# Designing a minibinder for an Hsp90 activator homologue domain

How can a small helical protein grip a surface where greasy side chains and exposed backbone lie beside charged groups? It must cover the nonpolar parts without stranding a charge away from water.

The target is an Activator of Hsp90 ATPase homologue 1/2-like C-terminal domain-containing protein from unclassified Myxococcales, possibly just one domain of it. All structures and binding effects here are computed, and none is measured.

Target sequence: MAHDSIARPPMKHETLVFERRFRSSPRAVFAAYADVEARARWSAPSDATAVVYSVSDFRVDGVDRFRCGDKTNLQFEGTVRYADIVENERIVYSEVISTTDMKLSVSLVTWEIVPDQTGSRLVVTDQIASFVGDDMIAGSRVGMNAALDNLVALLERAPVPERDVTLR

Starting 70-residue binder: MFSEELKEEFKELFEELDEFEKENPSPKDAKIIKSMQKILMEAYEDEDPDLLAFLIPMFRILLFVKKYRR

A model of the two together, with the target as the first chain:
Amino acid sequence: MAHDSIARPPMKHETLVFERRFRSSPRAVFAAYADVEARARWSAPSDATAVVYSVSDFRVDGVDRFRCGDKTNLQFEGTVRYADIVENERIVYSEVISTTDMKLSVSLVTWEIVPDQTGSRLVVTDQIASFVGDDMIAGSRVGMNAALDNLVALLERAPVPERDVTLR
Amino acid sequence: MFSEELKEEFKELFEELDEFEKENPSPKDAKIIKSMQKILMEAYEDEDPDLLAFLIPMFRILLFVKKYRR
Repeated sequence: MAHDSIARPPMKHETLVFERRFRSSPRAVFAAYADVEARARWSAPSDATAVVYSVSDFRVDGVDRFRCGDKTNLQFEGTVRYADIVENERIVYSEVISTTDMKLSVSLVTWEIVPDQTGSRLVVTDQIASFVGDDMIAGSRVGMNAALDNLVALLERAPVPERDVTLR
Repeated sequence: MFSEELKEEFKELFEELDEFEKENPSPKDAKIIKSMQKILMEAYEDEDPDLLAFLIPMFRILLFVKKYRR
């Protein structure tokens, strides 16, 4: 008879690659990920959003569970499973993002941290399978860039006396 | 600051949210849609292109999910 279902968007696959350089050591970059309280803060793309962990177990075979989204409606859920961790050098995990009603994506994410002259170079690679088309890819790209910009800001702010000149 | 492309994406999404609200969604969904519109407009008025570029795909996904399960 009448059919009223909305068509499911096609699956989409992409490899996203992000790079940042830090004045901070590889240890400092690694520690900023390992500390769930810090991670909750820098991983939120803006002050209008939040990431809230209910479980965090940062070890190989450990699991994190979190909710995220705009502060008034944390409608996204995330589950991370750690596949490989080499202290100060590498973090590899799967990530499933969903809403209460459906899965949105599955990713394999790799963090590679190496010494770089006076500090560190970080490369994050996200091999993502989206169940909801290009919008999840676009959101993941923008969200990771914003999170990594926050991470740079976090680490570059704290240890050095700064002239806080004219950001007006 | 905003590309013409980003402005058009904002306009399209805002209109989609407005059309969904006009379809008499549940009180819970109506509140959520109004919150999305408010947040989206604030990012636009504050001329924050990075936030706007993040919010657009996020809210498109959430709107799709609400339409899908209706």

The binder docks mainly through helix 3, assisted by helix 2. Mutations are always in the binder, and each mutant is compared with the parent sequence, the best design so far.

## Helix 3 and its partners

Problem: Does R60H with V65H help or harm binding?

Solution: It harms predicted binding greatly. Binder His60 still touches target Asp135, and His65 keeps target Met102 while adding Asp101, but binder Phe64 and Lys67 leave target Ile6. A polar ring may suit Met102 less than valine does, though neither mutation is tested alone.

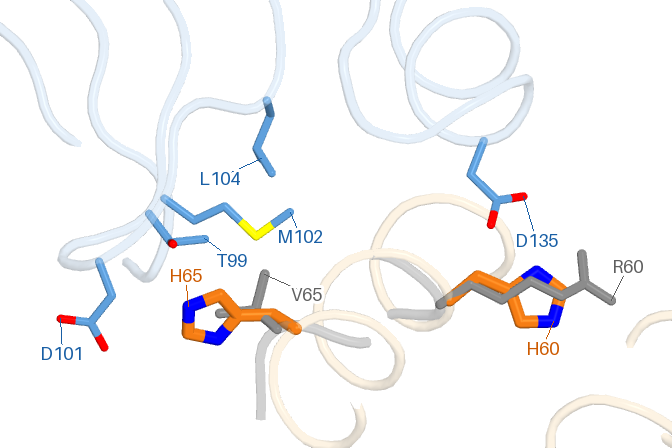
V65H and R60H near target Asp101, Met102 and Asp135, with old side chains gray, new ones orange and target residues blue. The close-ups each come from a single predicted structure, whose polar contacts are dashed; the text goes by what most predictions agree on, which may be fewer bonds.

Problem: L62D, V65M, K67R and Y68V together would impair recognition. True?

Solution: True, and severely, in the prediction. Binder Leu62 rests against target Gln75 and Phe76, whereas charged Asp62 loses the ring. Val68 cannot make tyrosine's hydrogen bond to target Arg8, and binder Arg69 loses its salt bridge to target Asp101. Met65 retains target Met102, while Arg67 only grazes Ile6.

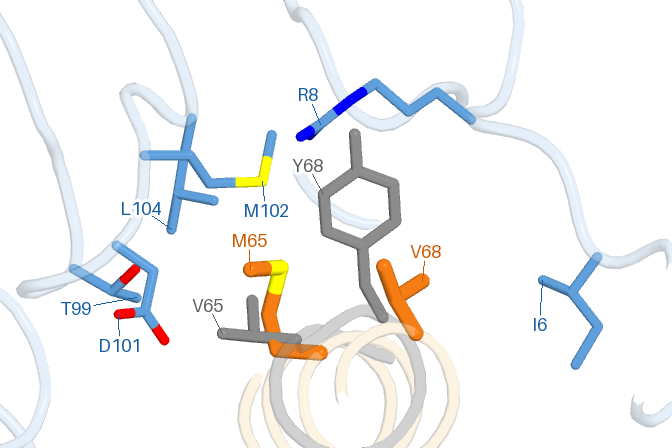
V65M and Y68V near target Ile6, Arg8 and Met102.

Problem: How do F54V, M58Y, L62I and F64Y together alter recognition?

Solution: Predicted recognition is essentially unchanged. Binder Val54 gives up target Gly143 and Tyr64 gives up Met102, but Tyr58 and Ile62 still cover target Phe76. Preserving largely nonpolar contact may explain the tolerance.

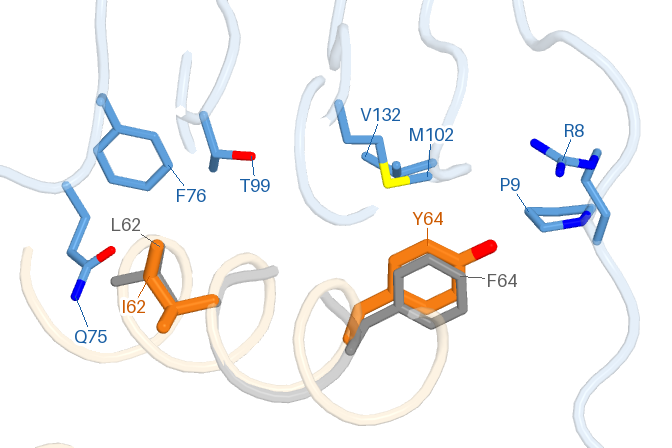
F64Y and L62I near target Pro9, Gln75, Phe76 and Val132.

Problem: Quick check on F54H with Y68G: gain, loss or wash?

Solution: A predicted loss. Binder His54 keeps target Pro45 and Val142 but misses Gly143. Gly68 forfeits the Arg8 hydrogen bond, and binder Phe64 leaves target Ile6 and Met102. Since the valine mutant also misses Gly143 without penalty, histidine's polarity or the missing tyrosine seems a likelier cause.

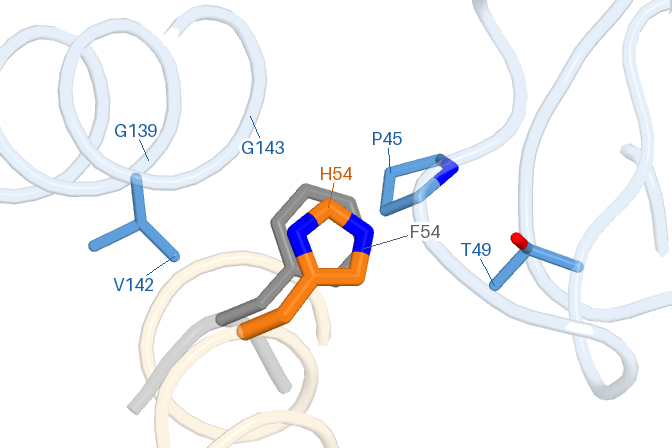
F54H near target Pro45, Val142 and Gly143.

Problem: Is the mutant with A53M, P57R, K67L and Y68Q a better binder than the parent sequence?

Solution: No, it is predicted to be poorer. Binder Arg57 gains a salt bridge to target Asp135, Met53 settles on Val142, and Leu67 keeps Ile6. However, Gln68 drops the hydrogen bond to target Arg8, and binder Phe64 leaves Met102. These losses may outweigh the new charge pair.

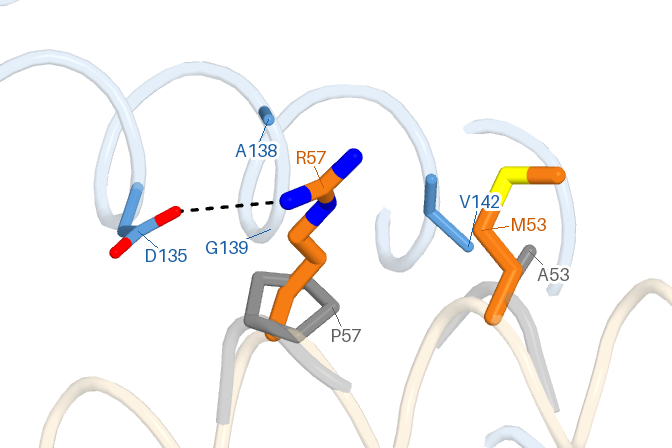
P57R and A53M near target Asp135, Ala138 and Val142.

Problem: Is K67R likely to reinforce the interaction?

Solution: No, it is likely left as is. Both binder side chains lie against target Ile6, presumably through their hydrocarbon stems.

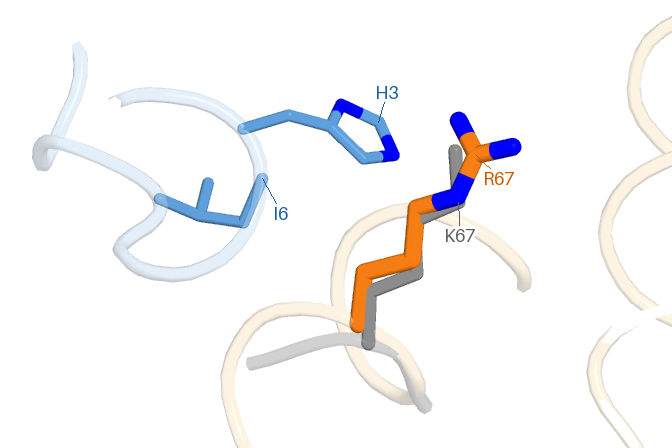
K67R near target His3 and Ile6.

## Position 61 and the flanking contacts

Problem: Does I61F help or harm binding?

Solution: It does heavy harm in the prediction. Binder Ile61 nestles among target Phe76, Leu104, Val132, Asp135 and Met136. With phenylalanine, no reliable docking emerges, which suggests that the ring is too bulky for this mostly hydrophobic pocket.

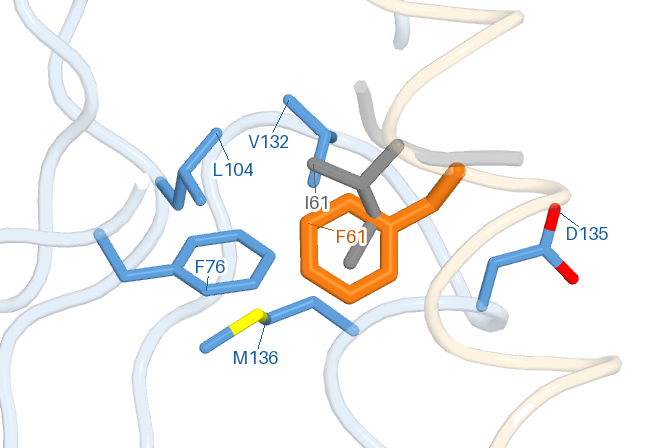
I61F near target Phe76, Leu104, Val132 and Met136.

Problem: S35P with K67P would impair recognition. True?

Solution: True, the predicted impairment is large. Binder Ser35 hydrogen-bonds to target Thr72 and Lys67 touches Ile6, but the mutant cannot be placed with confidence. Proline lacks a backbone hydrogen-bond donor, so either mutation could distort its helix.

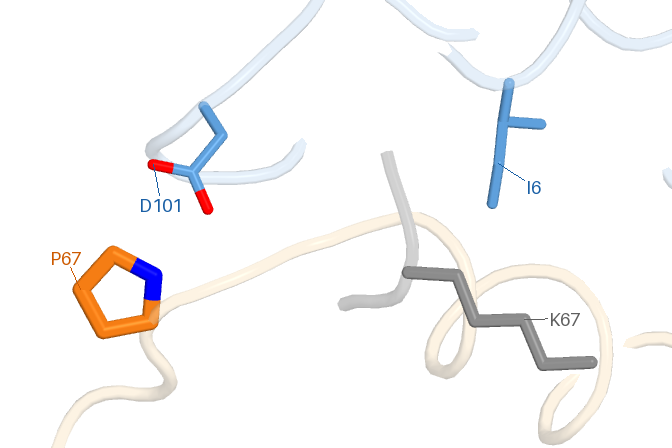
K67P near target Ile6 and Asp101, with the mutant laid onto the parent's pose.

Problem: How does K67M alter recognition?

Solution: Predicted recognition holds steady. Binder Met67 keeps target Ile6, although binder Pro57 slips off target Asp135. The positive charge at 67 appears dispensable.

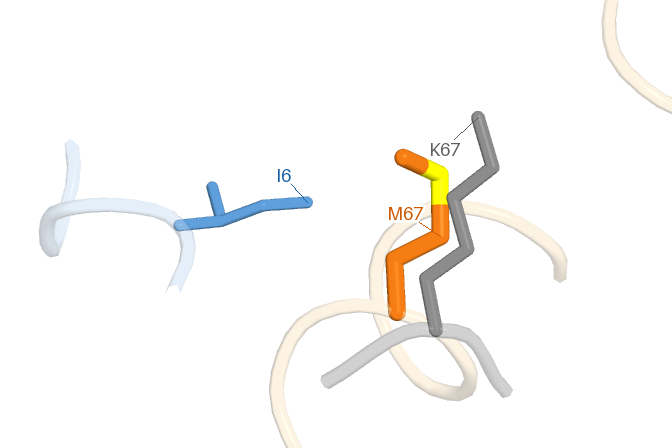
K67M beside target Ile6.

Problem: Is I32V a gain, a loss or a wash?

Solution: A predicted wash. In helix 2, binder Ile32 leans on target Asn73, which the shorter valine only brushes. Contacts elsewhere also go, including binder Arg69's salt bridge to target Asp101, so neither interaction seems essential.

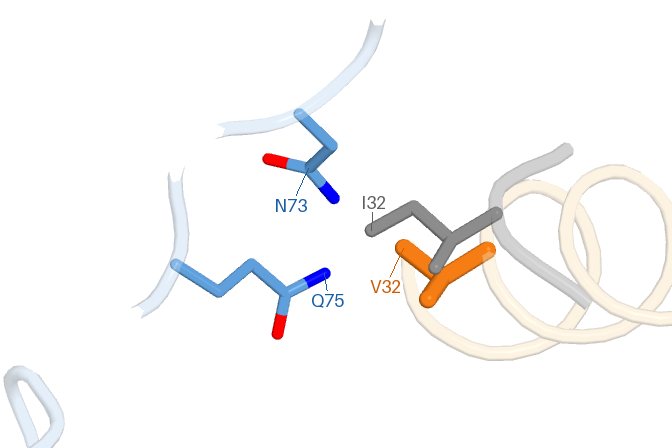
I32V near target Asn73 and Gln75.

Problem: Is the I61Y mutant a better binder than the parent sequence?

Solution: No, it is predicted to be far poorer. The isoleucine's fit around target Leu104 and Val132 again gives way to an uncertain complex. Tyrosine probably crowds the pocket, as phenylalanine seems to, and adds a hydroxyl that is costly to bury.

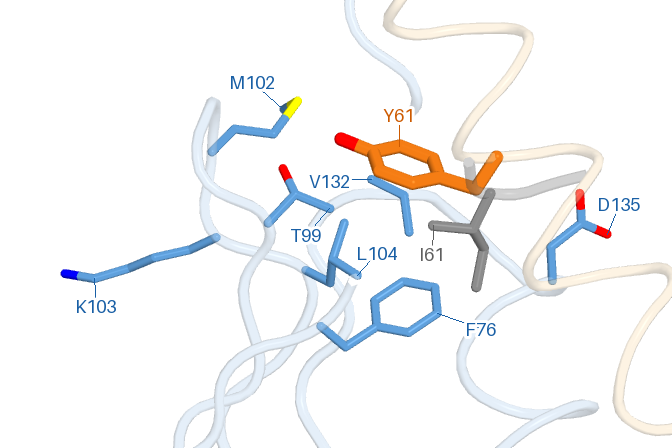
I61Y near target Phe76, Leu104, Val132 and Asp135.

## Along the target helix

Problem: Is P57H likely to reinforce the interaction?

Solution: Yes, likely reinforced. Binder His57 keeps proline's contacts with target Ala138 and Gly139 and hydrogen-bonds to Asp135, which proline merely touches. Binder Phe54 now reaches target Gly139, and Met58 reaches Gly69 and Asp70. The ring plausibly supplies both a flat packing face and a donor for the carboxylate, and removing proline may also relax helix 3. This mutant becomes the parent sequence.

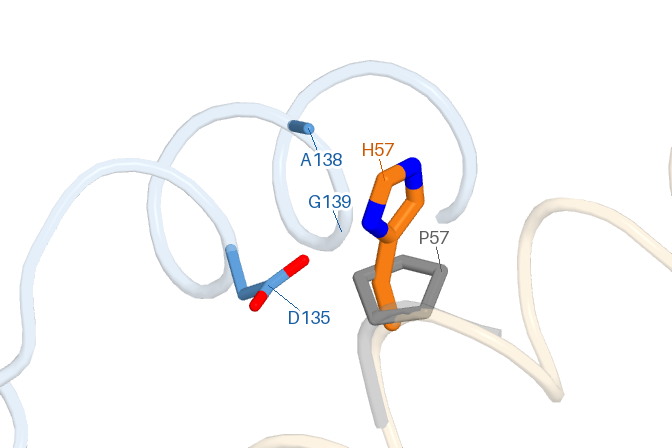
P57H near target Asp135, Ala138 and Gly139.

Problem: Does F59M with L62R help or harm binding?

Solution: It harms predicted binding badly. Binder position 59 hardly engages the target either way. Arg62 keeps leucine's partners, target Gln75 and Phe76, but brings a charge to them. Binder Asp50 also approaches the like-charged target Asp149, and binder Arg60 loses the parent's salt bridge to target Asp135. Together with the Asp62 mutant, this suggests that position 62 prefers a nonpolar residue.

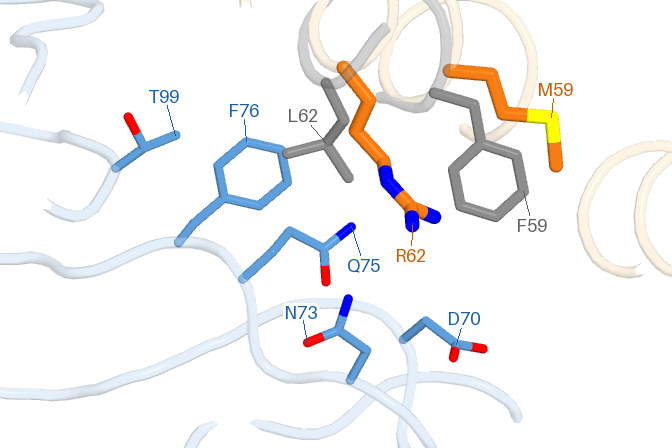
L62R and F59M near target Asp70, Gln75 and Phe76.

Problem: F54Y, H57G, F64Y and Y68R together would impair recognition. True?

Solution: True, with a large predicted drop. Binder Gly57 abandons histidine's contacts, including the hydrogen bond to target Asp135, and binder Arg60's salt bridge goes too. Arg68 replaces a hydrogen bond to target Arg8 with a likely repulsion. Tyr54 gains target Thr49 but leaves Gly139 and Val142, while Tyr64 leaves Ile6 and Met102. The blame cannot be assigned to one mutation.

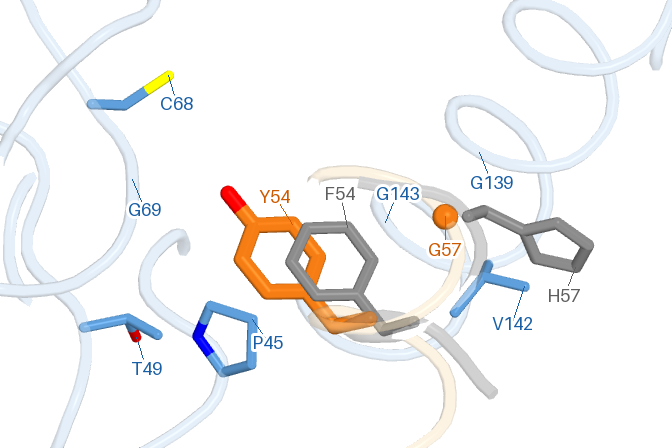
F54Y and H57G near target Pro45, Thr49, Gly139 and Gly143.

Problem: How do F54L, I61T, L62P and F64Q together alter recognition?

Solution: Predicted recognition worsens sharply, leaving no dependable binding arrangement. In the parent sequence, these binder residues cover target Pro45, Leu104, Phe76 and Val132, respectively. Threonine and glutamine make that face more polar, and proline may bend the helix.

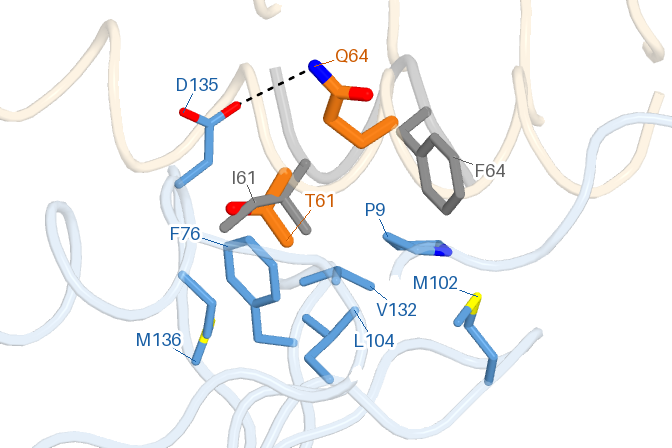
I61T and F64Q near target Pro9, Leu104 and Val132.

Problem: Quick check on A53E with F54Y: gain, loss or wash?

Solution: A predicted gain. Binder Glu53 reaches target Val142, which alanine does not hold, probably using its hydrocarbon stem. Tyr54 retains phenylalanine's contacts with target Pro45, Gly139, Val142 and Gly143, where the glycines leave room for a ring. The earlier Tyr54 mutant's decline may therefore reflect its other changes. Both mutations pass into the parent sequence, with credit unresolved between them.

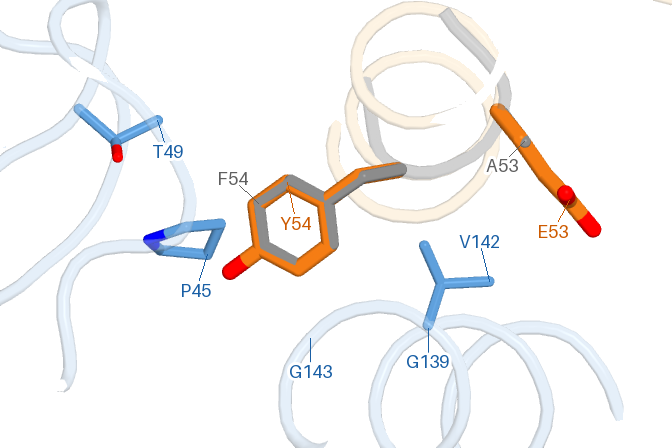
F54Y and A53E near target Pro45, Gly139, Val142 and Gly143.

Problem: Is the mutant with I32T, I39S, D50M and I61V a better binder than the parent sequence?

Solution: Yes, it is predicted to be better. Binder Met50 covers target Pro45, Val142 and Ala146, replacing an aspartate that scarcely makes contact. Ser39 turns simple packing against target Asp70 into a hydrogen bond, while Thr32 stays peripheral. Val61 keeps the parent's pocket contacts, and binder Met58 trades target Gly69 and Asp70 for Met136 and Gly139. The added nonpolar cover and hydrogen bond are plausible contributors, but neither is isolated. All the mutations are kept.

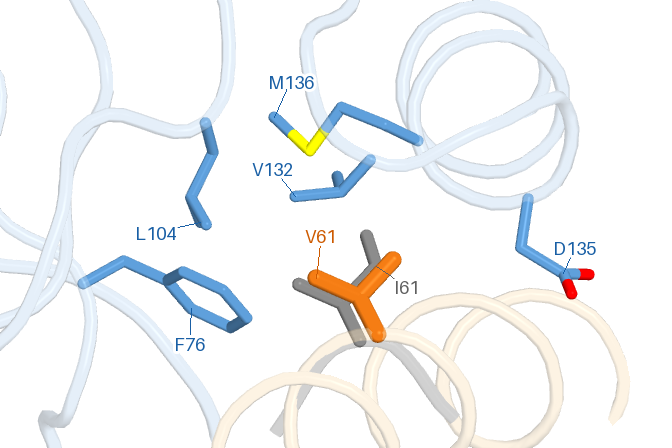
I61V near target Leu104, Val132, Asp135 and Met136.

## The whole interface

The best design carries I32T, I39S, D50M, A53E, F54Y, P57H and I61V. It is predicted to bind far better than the start, with a confidently modelled interface.

Final sequence: MFSEELKEEFKELFEELDEFEKENPSPKDAKTIKSMQKSLMEAYEDEDPMLLEYLIHMFRVLLFVKKYRR

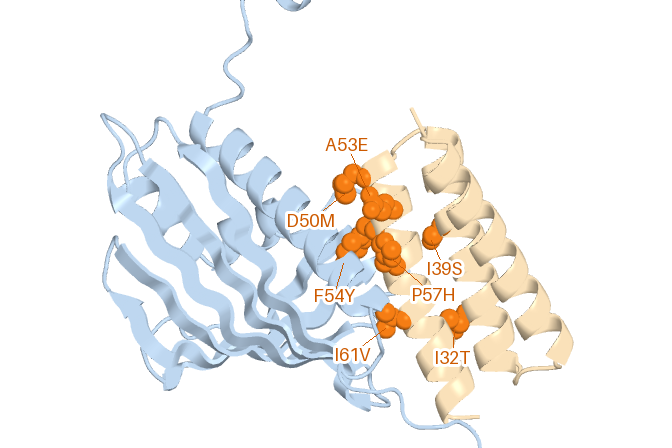
The final complex, with the target pale blue, the binder pale orange and side chains that differ from the start as orange spheres.

The predictions favor a compact, branched hydrophobic residue at binder position 61, facing target Leu104, Val132 and Met136. They also favor histidine at 57, which joins binder Arg60 in engaging target Asp135.

Evidence from combined mutations supports methionine at 50 and an aromatic ring at 54 over target Pro45 and Val142, with glutamate alongside at 53 and serine at 39 for target Asp70. It also supports largely nonpolar residues at 58 and 62 against target Phe76, a ring at 64 against Pro9 and Val132, valine at 65 against Met102, and tyrosine at 68 beside Arg8. Positions 32 and 67 tolerate some variation.

The predictions argue against aromatic rings at 61 and, less directly, against charges at 62, a positive charge facing target Arg8, and new prolines within the helices.